The YokE-like PH domain-containing protein poses a mixed chemical problem. Its site combines tyrosines, methionine-rich loops and positively charged side chains, so a binder must cover greasy surface while accommodating the polar groups around it.

Target sequence: MGLILKIEEVHEHLAAFNLLTPELQETLVYAQVMPSTGQFLLFGAYATLINGAYYVMGLEKERVVLVPLNKLTGKIDKKIEPIFIPHGELVDVQCKKGRMMNSVTFTGDEQELTVKISKVAMGMRWHKDNIPAFMDGAMALEAKVATKTIE

Starting minibinder, 64 residues: DPPAVSNFKVKFPDGKELEVIIPGPFRYTEADVDAGVKEVLEEFPDVDPKYLKKKLREYIKENQ

Each mutant is made from, and compared with, the best design so far. All structures and outcomes are computed, and none has experimental confirmation.

Problem: Are I to R at position 21 and I to L at position 22 predicted to improve the fit with the target?

Solution: No, predicted binding worsens, and the starting design stays. On the binder's second strand, I21 sits against target Y30, Y54, S118 and A121 and forms backbone hydrogen bonds with V120 and M122, while binder I22 touches target M122. The mutant cannot be placed reliably, but charged arginine probably suits this largely nonpolar patch poorly.

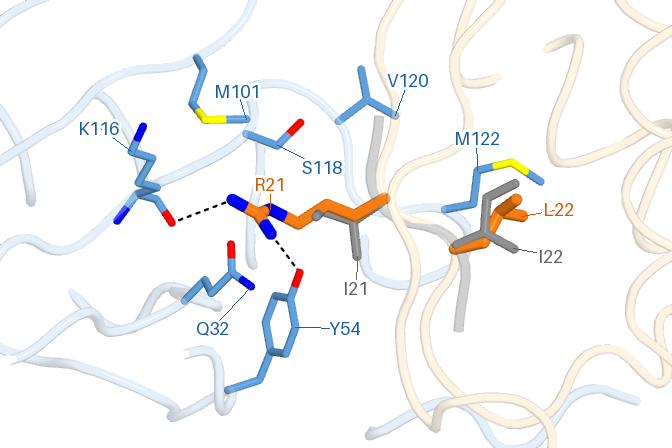
I to R at position 21 and I to L at position 22, with old side chains gray, new ones orange, and target residues, including Y54, V120 and M122, blue. These views use one predicted model apiece and draw its polar contacts as dashes; the description keeps to bonds found in a majority of the models.

Problem: Do E to V at position 17 and P to A at position 25 help or hurt predicted binding?

Solution: Neither, so they are not kept. Strand position 17 only grazes the target near M100 with either side chain. The binder's loop loses the contact of P25 with target L3, perhaps offset by a new salt bridge from binder D46 to target R99.

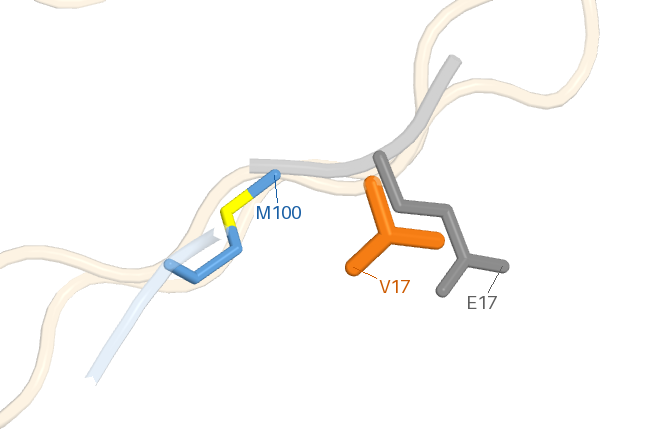
E to V at position 17, beside target M100.

Problem: Are I to M at position 21 and E to I at position 39 expected to enhance or reduce affinity?

Solution: They are expected to reduce it, and are dropped. E39, on the binder's first helix, lies against target M122 and hydrogen-bonds to the backbone of G123. Isoleucine cannot make that side-chain bond, and flexible methionine may fit the tyrosine patch less well, but no dependable structure settles the cause.

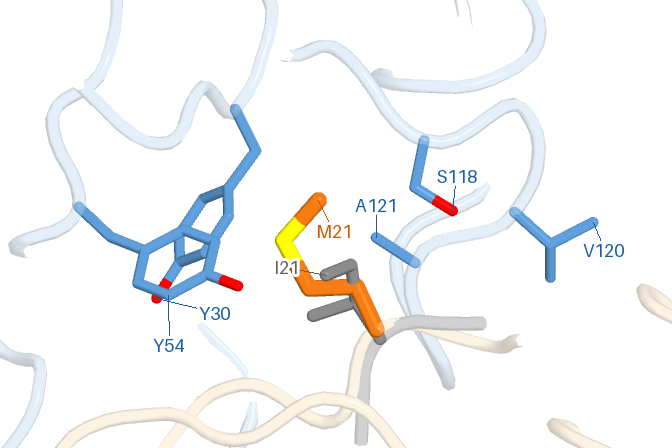
I to M at position 21, near target Y30, Y54 and A121.

Problem: Do G to Y at position 36 and F to H at position 44 improve the modelled interface?

Solution: No, predicted binding is far worse, and both are discarded. Binder G36, in the first helix, just reaches target M122, while loop residue F44 rests on target M100 and V120. The mutant's placement is uncertain; tyrosine may crowd the helix, or histidine may weaken greasy packing.

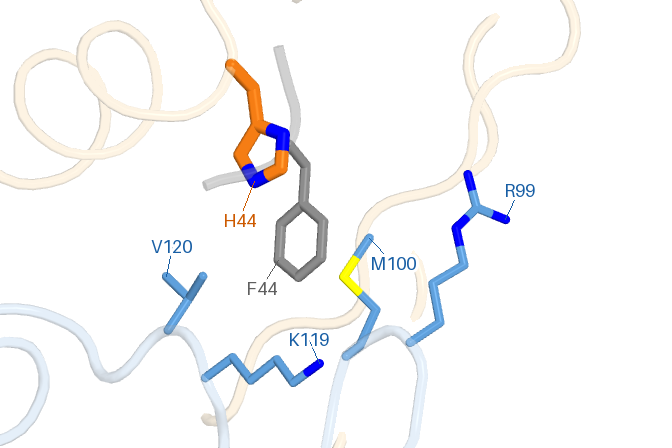
F to H at position 44, with target R99, M100, K119 and V120.

Problem: Would N to D at position 7 and E to I at position 42 hurt or help predicted binding?

Solution: They hurt, and the starting design remains. Binder N7, on the first strand, hydrogen-bonds to target Y54, and helical E42 forms salt bridges with target R125 and K128. No trustworthy complex emerges, but losing the charge at 42 is a plausible cost.

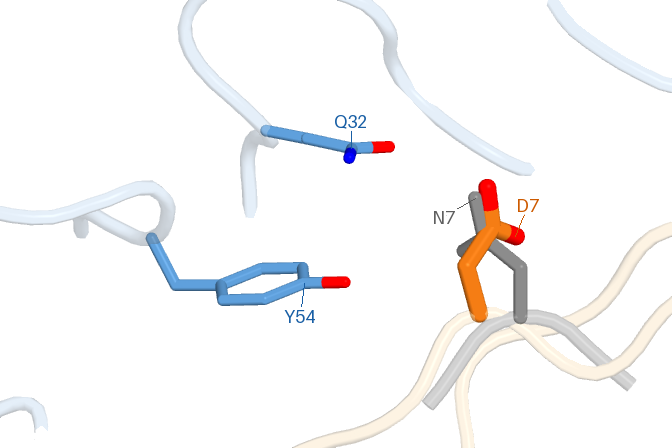
N to D at position 7, near target Q32 and Y54.

Problem: Should P to R at position 25 and E to V at position 43 raise or lower predicted affinity?

Solution: They are expected to raise it, making this the best design so far. In the binder's helix, V43 trades a salt bridge with target K128 for packing against it, and keeps contact with K119 and V120. Valine may suit V120 and the lysines' hydrocarbon stems. Binder R25 only brushes target L3, and binder E19 gains a salt bridge with target K116, so the credit cannot be assigned.

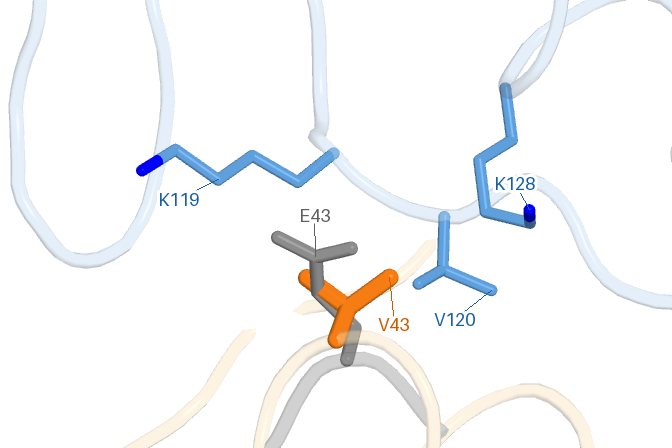
E to V at position 43, among target K119, V120 and K128.

Problem: Do I to L at position 21 and F to Y at position 44 improve computed complementarity?

Solution: Yes, predicted binding improves, and both carry forward. Binder L21 keeps the contacts of isoleucine. Y44 touches target R99 and hydrogen-bonds to the backbone of R99 and M100, suggesting a use for its added hydroxyl. Binder E17 and D46 also engage R99, although binder A4, N7 and E19 lose contacts elsewhere.

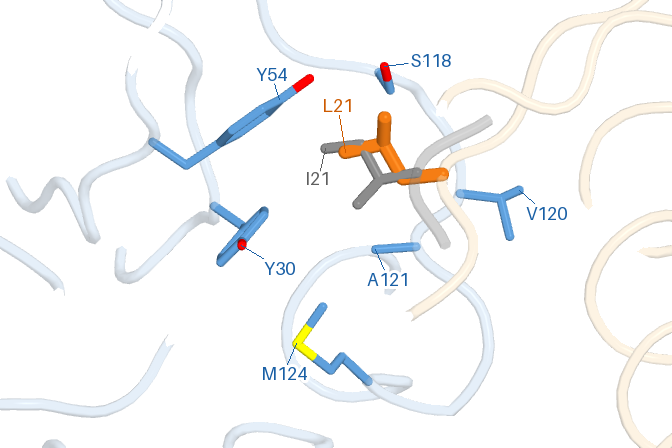
I to L at position 21, with target Y30, Y54, S118 and A121.

Problem: Are L to V at position 21 and R to E at position 27 predicted to help or hurt?

Solution: They hurt predicted binding and are set aside. Binder V21 keeps its backbone bonds but no longer reaches target S118, and loop residue E27 loses arginine's contact with target M1. Either loss of packing could matter.

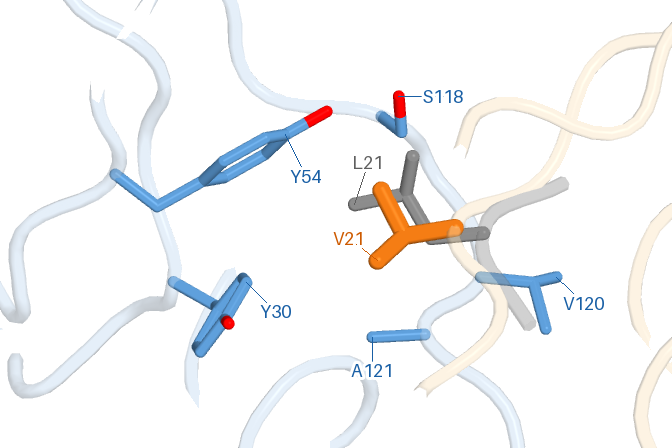
L to V at position 21, near target Y30, Y54 and S118.

Problem: Are P to V at position 23 and E to A at position 39 expected to strengthen or weaken binding?

Solution: They are expected to weaken it greatly, so neither stays. Binder P23 ends the second strand against target I4 and M122, while E39 touches target V120 and K128 and bonds to the G123 backbone. With no reliable arrangement to inspect, lost proline rigidity and the lost hydrogen bond are both candidates.

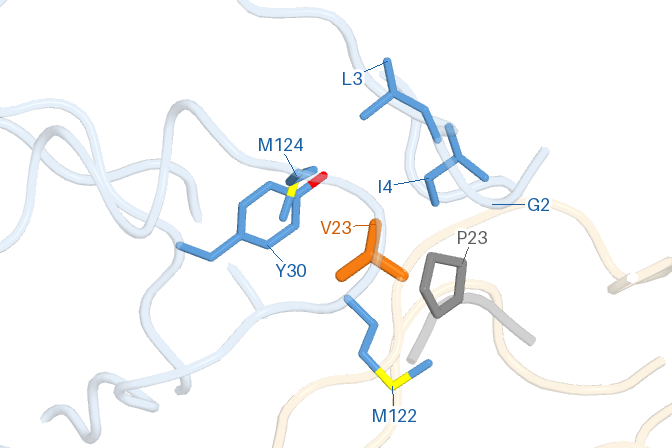
P to V at position 23, with target I4, M122 and M124.

Problem: Do L to I at position 21 and G to F at position 36 give a better modelled fit?

Solution: No, predicted binding falls sharply, and the pair is rejected. Binder I21 retains leucine's contacts, and F36 now presses on target M122, while binder E39 loses target V120. Both mutants with a ring at 36 fare badly, which suggests there is little room for one.

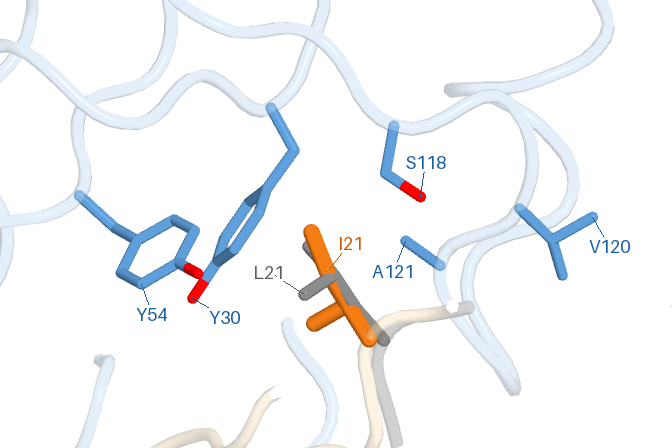
L to I at position 21, beside target Y30, Y54 and V120.

Problem: Do E to L at position 17 and E to G at position 42 hurt or help computed binding?

Solution: They hurt it severely and are not retained. Binder L17 still touches target M100 but loses a backbone hydrogen bond to R99. G42 gives up the salt bridges to target R125 and K128, and glycine may also loosen the helix.

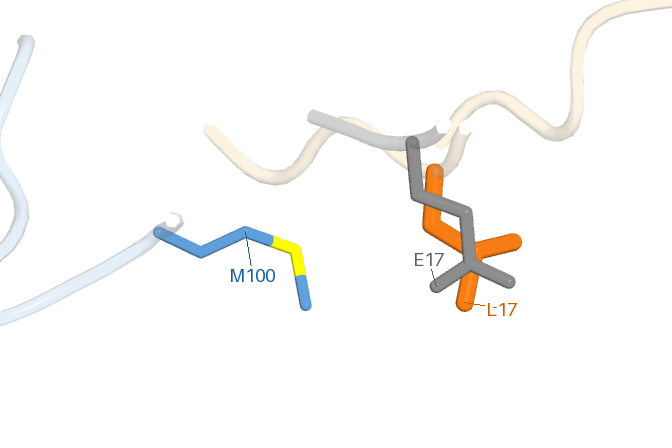
E to L at position 17, next to target M100.

Problem: Are R to P at position 25 and R to N at position 27 expected to be affinity-enhancing or affinity-reducing?

Solution: They are expected to be enhancing, and this becomes the best design so far. Where both arginines lean on target M1, the restored P25 settles against target G2 and L3, and N27 makes only glancing contact. Binder Y28 now meets target M1, and binder F8 meets target M122. A stiffer, less positive loop may suit the target's amino terminus.

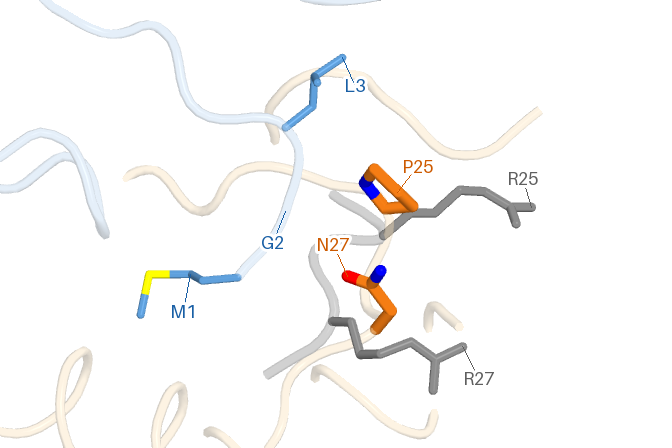
R to P at position 25 and R to N at position 27, with target M1, G2 and L3.

Problem: Are A to E at position 4 and K to D at position 16 predicted to improve complementarity?

Solution: No, predicted binding is much worse, and both are dropped. Binder loop position 4 moves from target T73 to K71 and G74. Strand residue D16 turns a faint contact with target R99 into a salt bridge, while binder Y44 stops packing there and binder F8 leaves target M122. These contacts do not readily explain so large a fall.

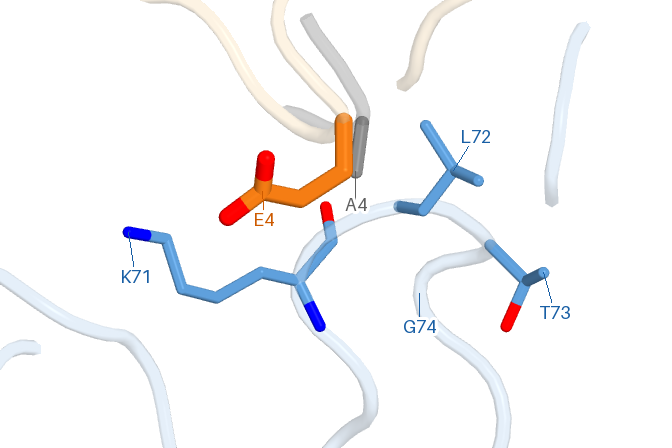
A to E at position 4, along target K71, L72, T73 and G74.

Problem: Would G to K at position 24 and D to Q at position 46 help or hurt modelled binding?

Solution: They hurt, so neither loop substitution is kept. Binder K24 preserves the backbone bond with target L3, but neutral Q46 loses the salt bridge to target R99. That loss may be responsible, though the turn at 24 may also need glycine's flexibility.

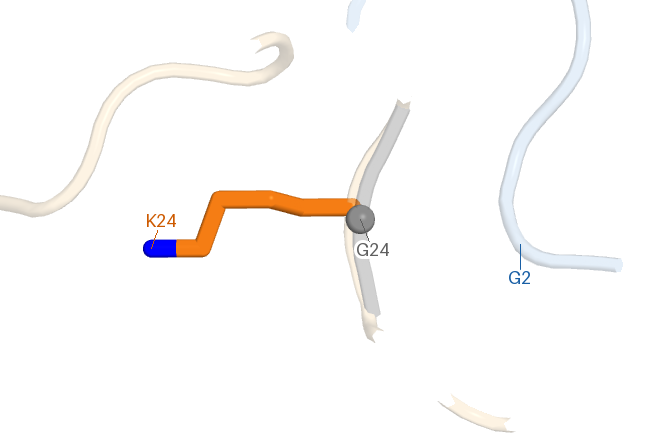
G to K at position 24, near target G2.

Problem: Are V to L at position 5 and L to Q at position 21 expected to raise or lower affinity?

Solution: They are expected to lower it greatly, and are discarded. On the binder's first strand, L5 loses valine's contacts with target Y30 and Y54. Binder Q21 keeps leucine's neighbours, but placing a polar amide among them is probably costly. The backbone bond from binder G24 to target L3 also disappears.

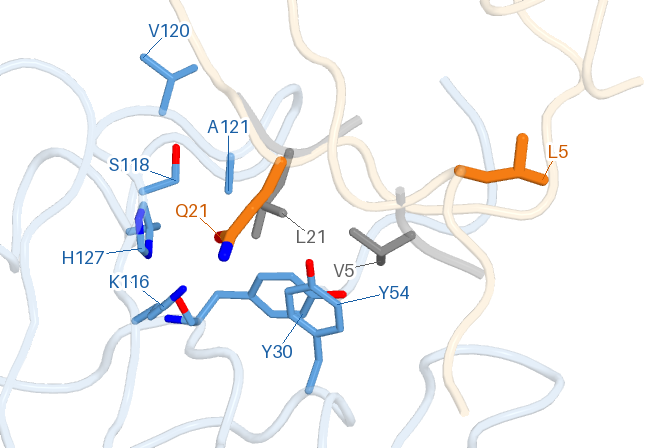
V to L at position 5 and L to Q at position 21, with target Y30, Y54 and S118.

Problem: Do V to L at position 5 and L to I at position 21 improve the predicted fit?

Solution: Yes, predicted binding improves, and both are kept. Binder L5 and I21 both lie against target Y30 and Y54. Binder D1 and A4 gain contact with target L72, and binder N7 hydrogen-bonds to target Q32. Only position 21 differs from the preceding mutant, so isoleucine is clearly favored over glutamine there.

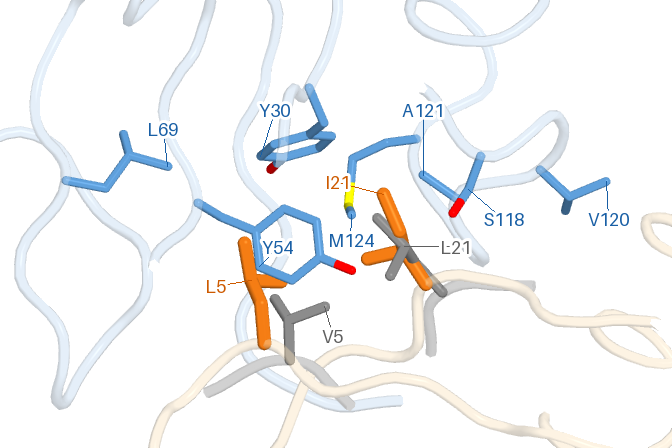
V to L at position 5 and L to I at position 21, with target Y30, Y54 and L69.

This last mutant is the best overall and is predicted to bind far better than the start. It carries V to L at position 5, R to N at position 27, E to V at position 43 and F to Y at position 44.

Final sequence: DPPALSNFKVKFPDGKELEVIIPGPFNYTEADVDAGVKEVLEVYPDVDPKYLKKKLREYIKENQ

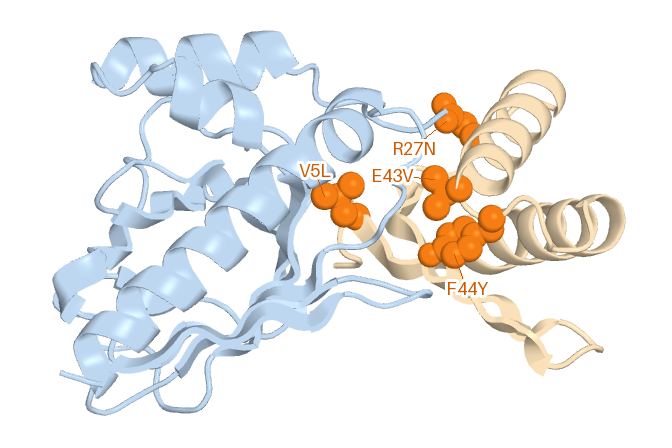
The final complex, with the target pale blue, the binder pale orange and side chains that differ from the start as orange spheres.

What does this target want from a binder? The predictions favor a strand that pairs with the backbone of target V120 and M122, with branched hydrophobic side chains at binder positions 5 and 21 covering target Y30 and Y54. Leucine at 5 with isoleucine at 21 is the best pairing tried. Around that core, they favor binder valine at 43 against the target's lysine stems, tyrosine at 44 and glutamate at 39 for hydrogen bonds to target backbone, and acids at 42 and 46 facing target R125 and R99. Binder P23, G24 and P25, with neutral N27, suit the region around the target's amino terminus.

The predictions argue against polar or charged residues at binder position 21, aromatic bulk at 36, and removing the acids at 39, 42 or 46. Because the substitutions come in pairs, most of these single-position preferences remain inferences.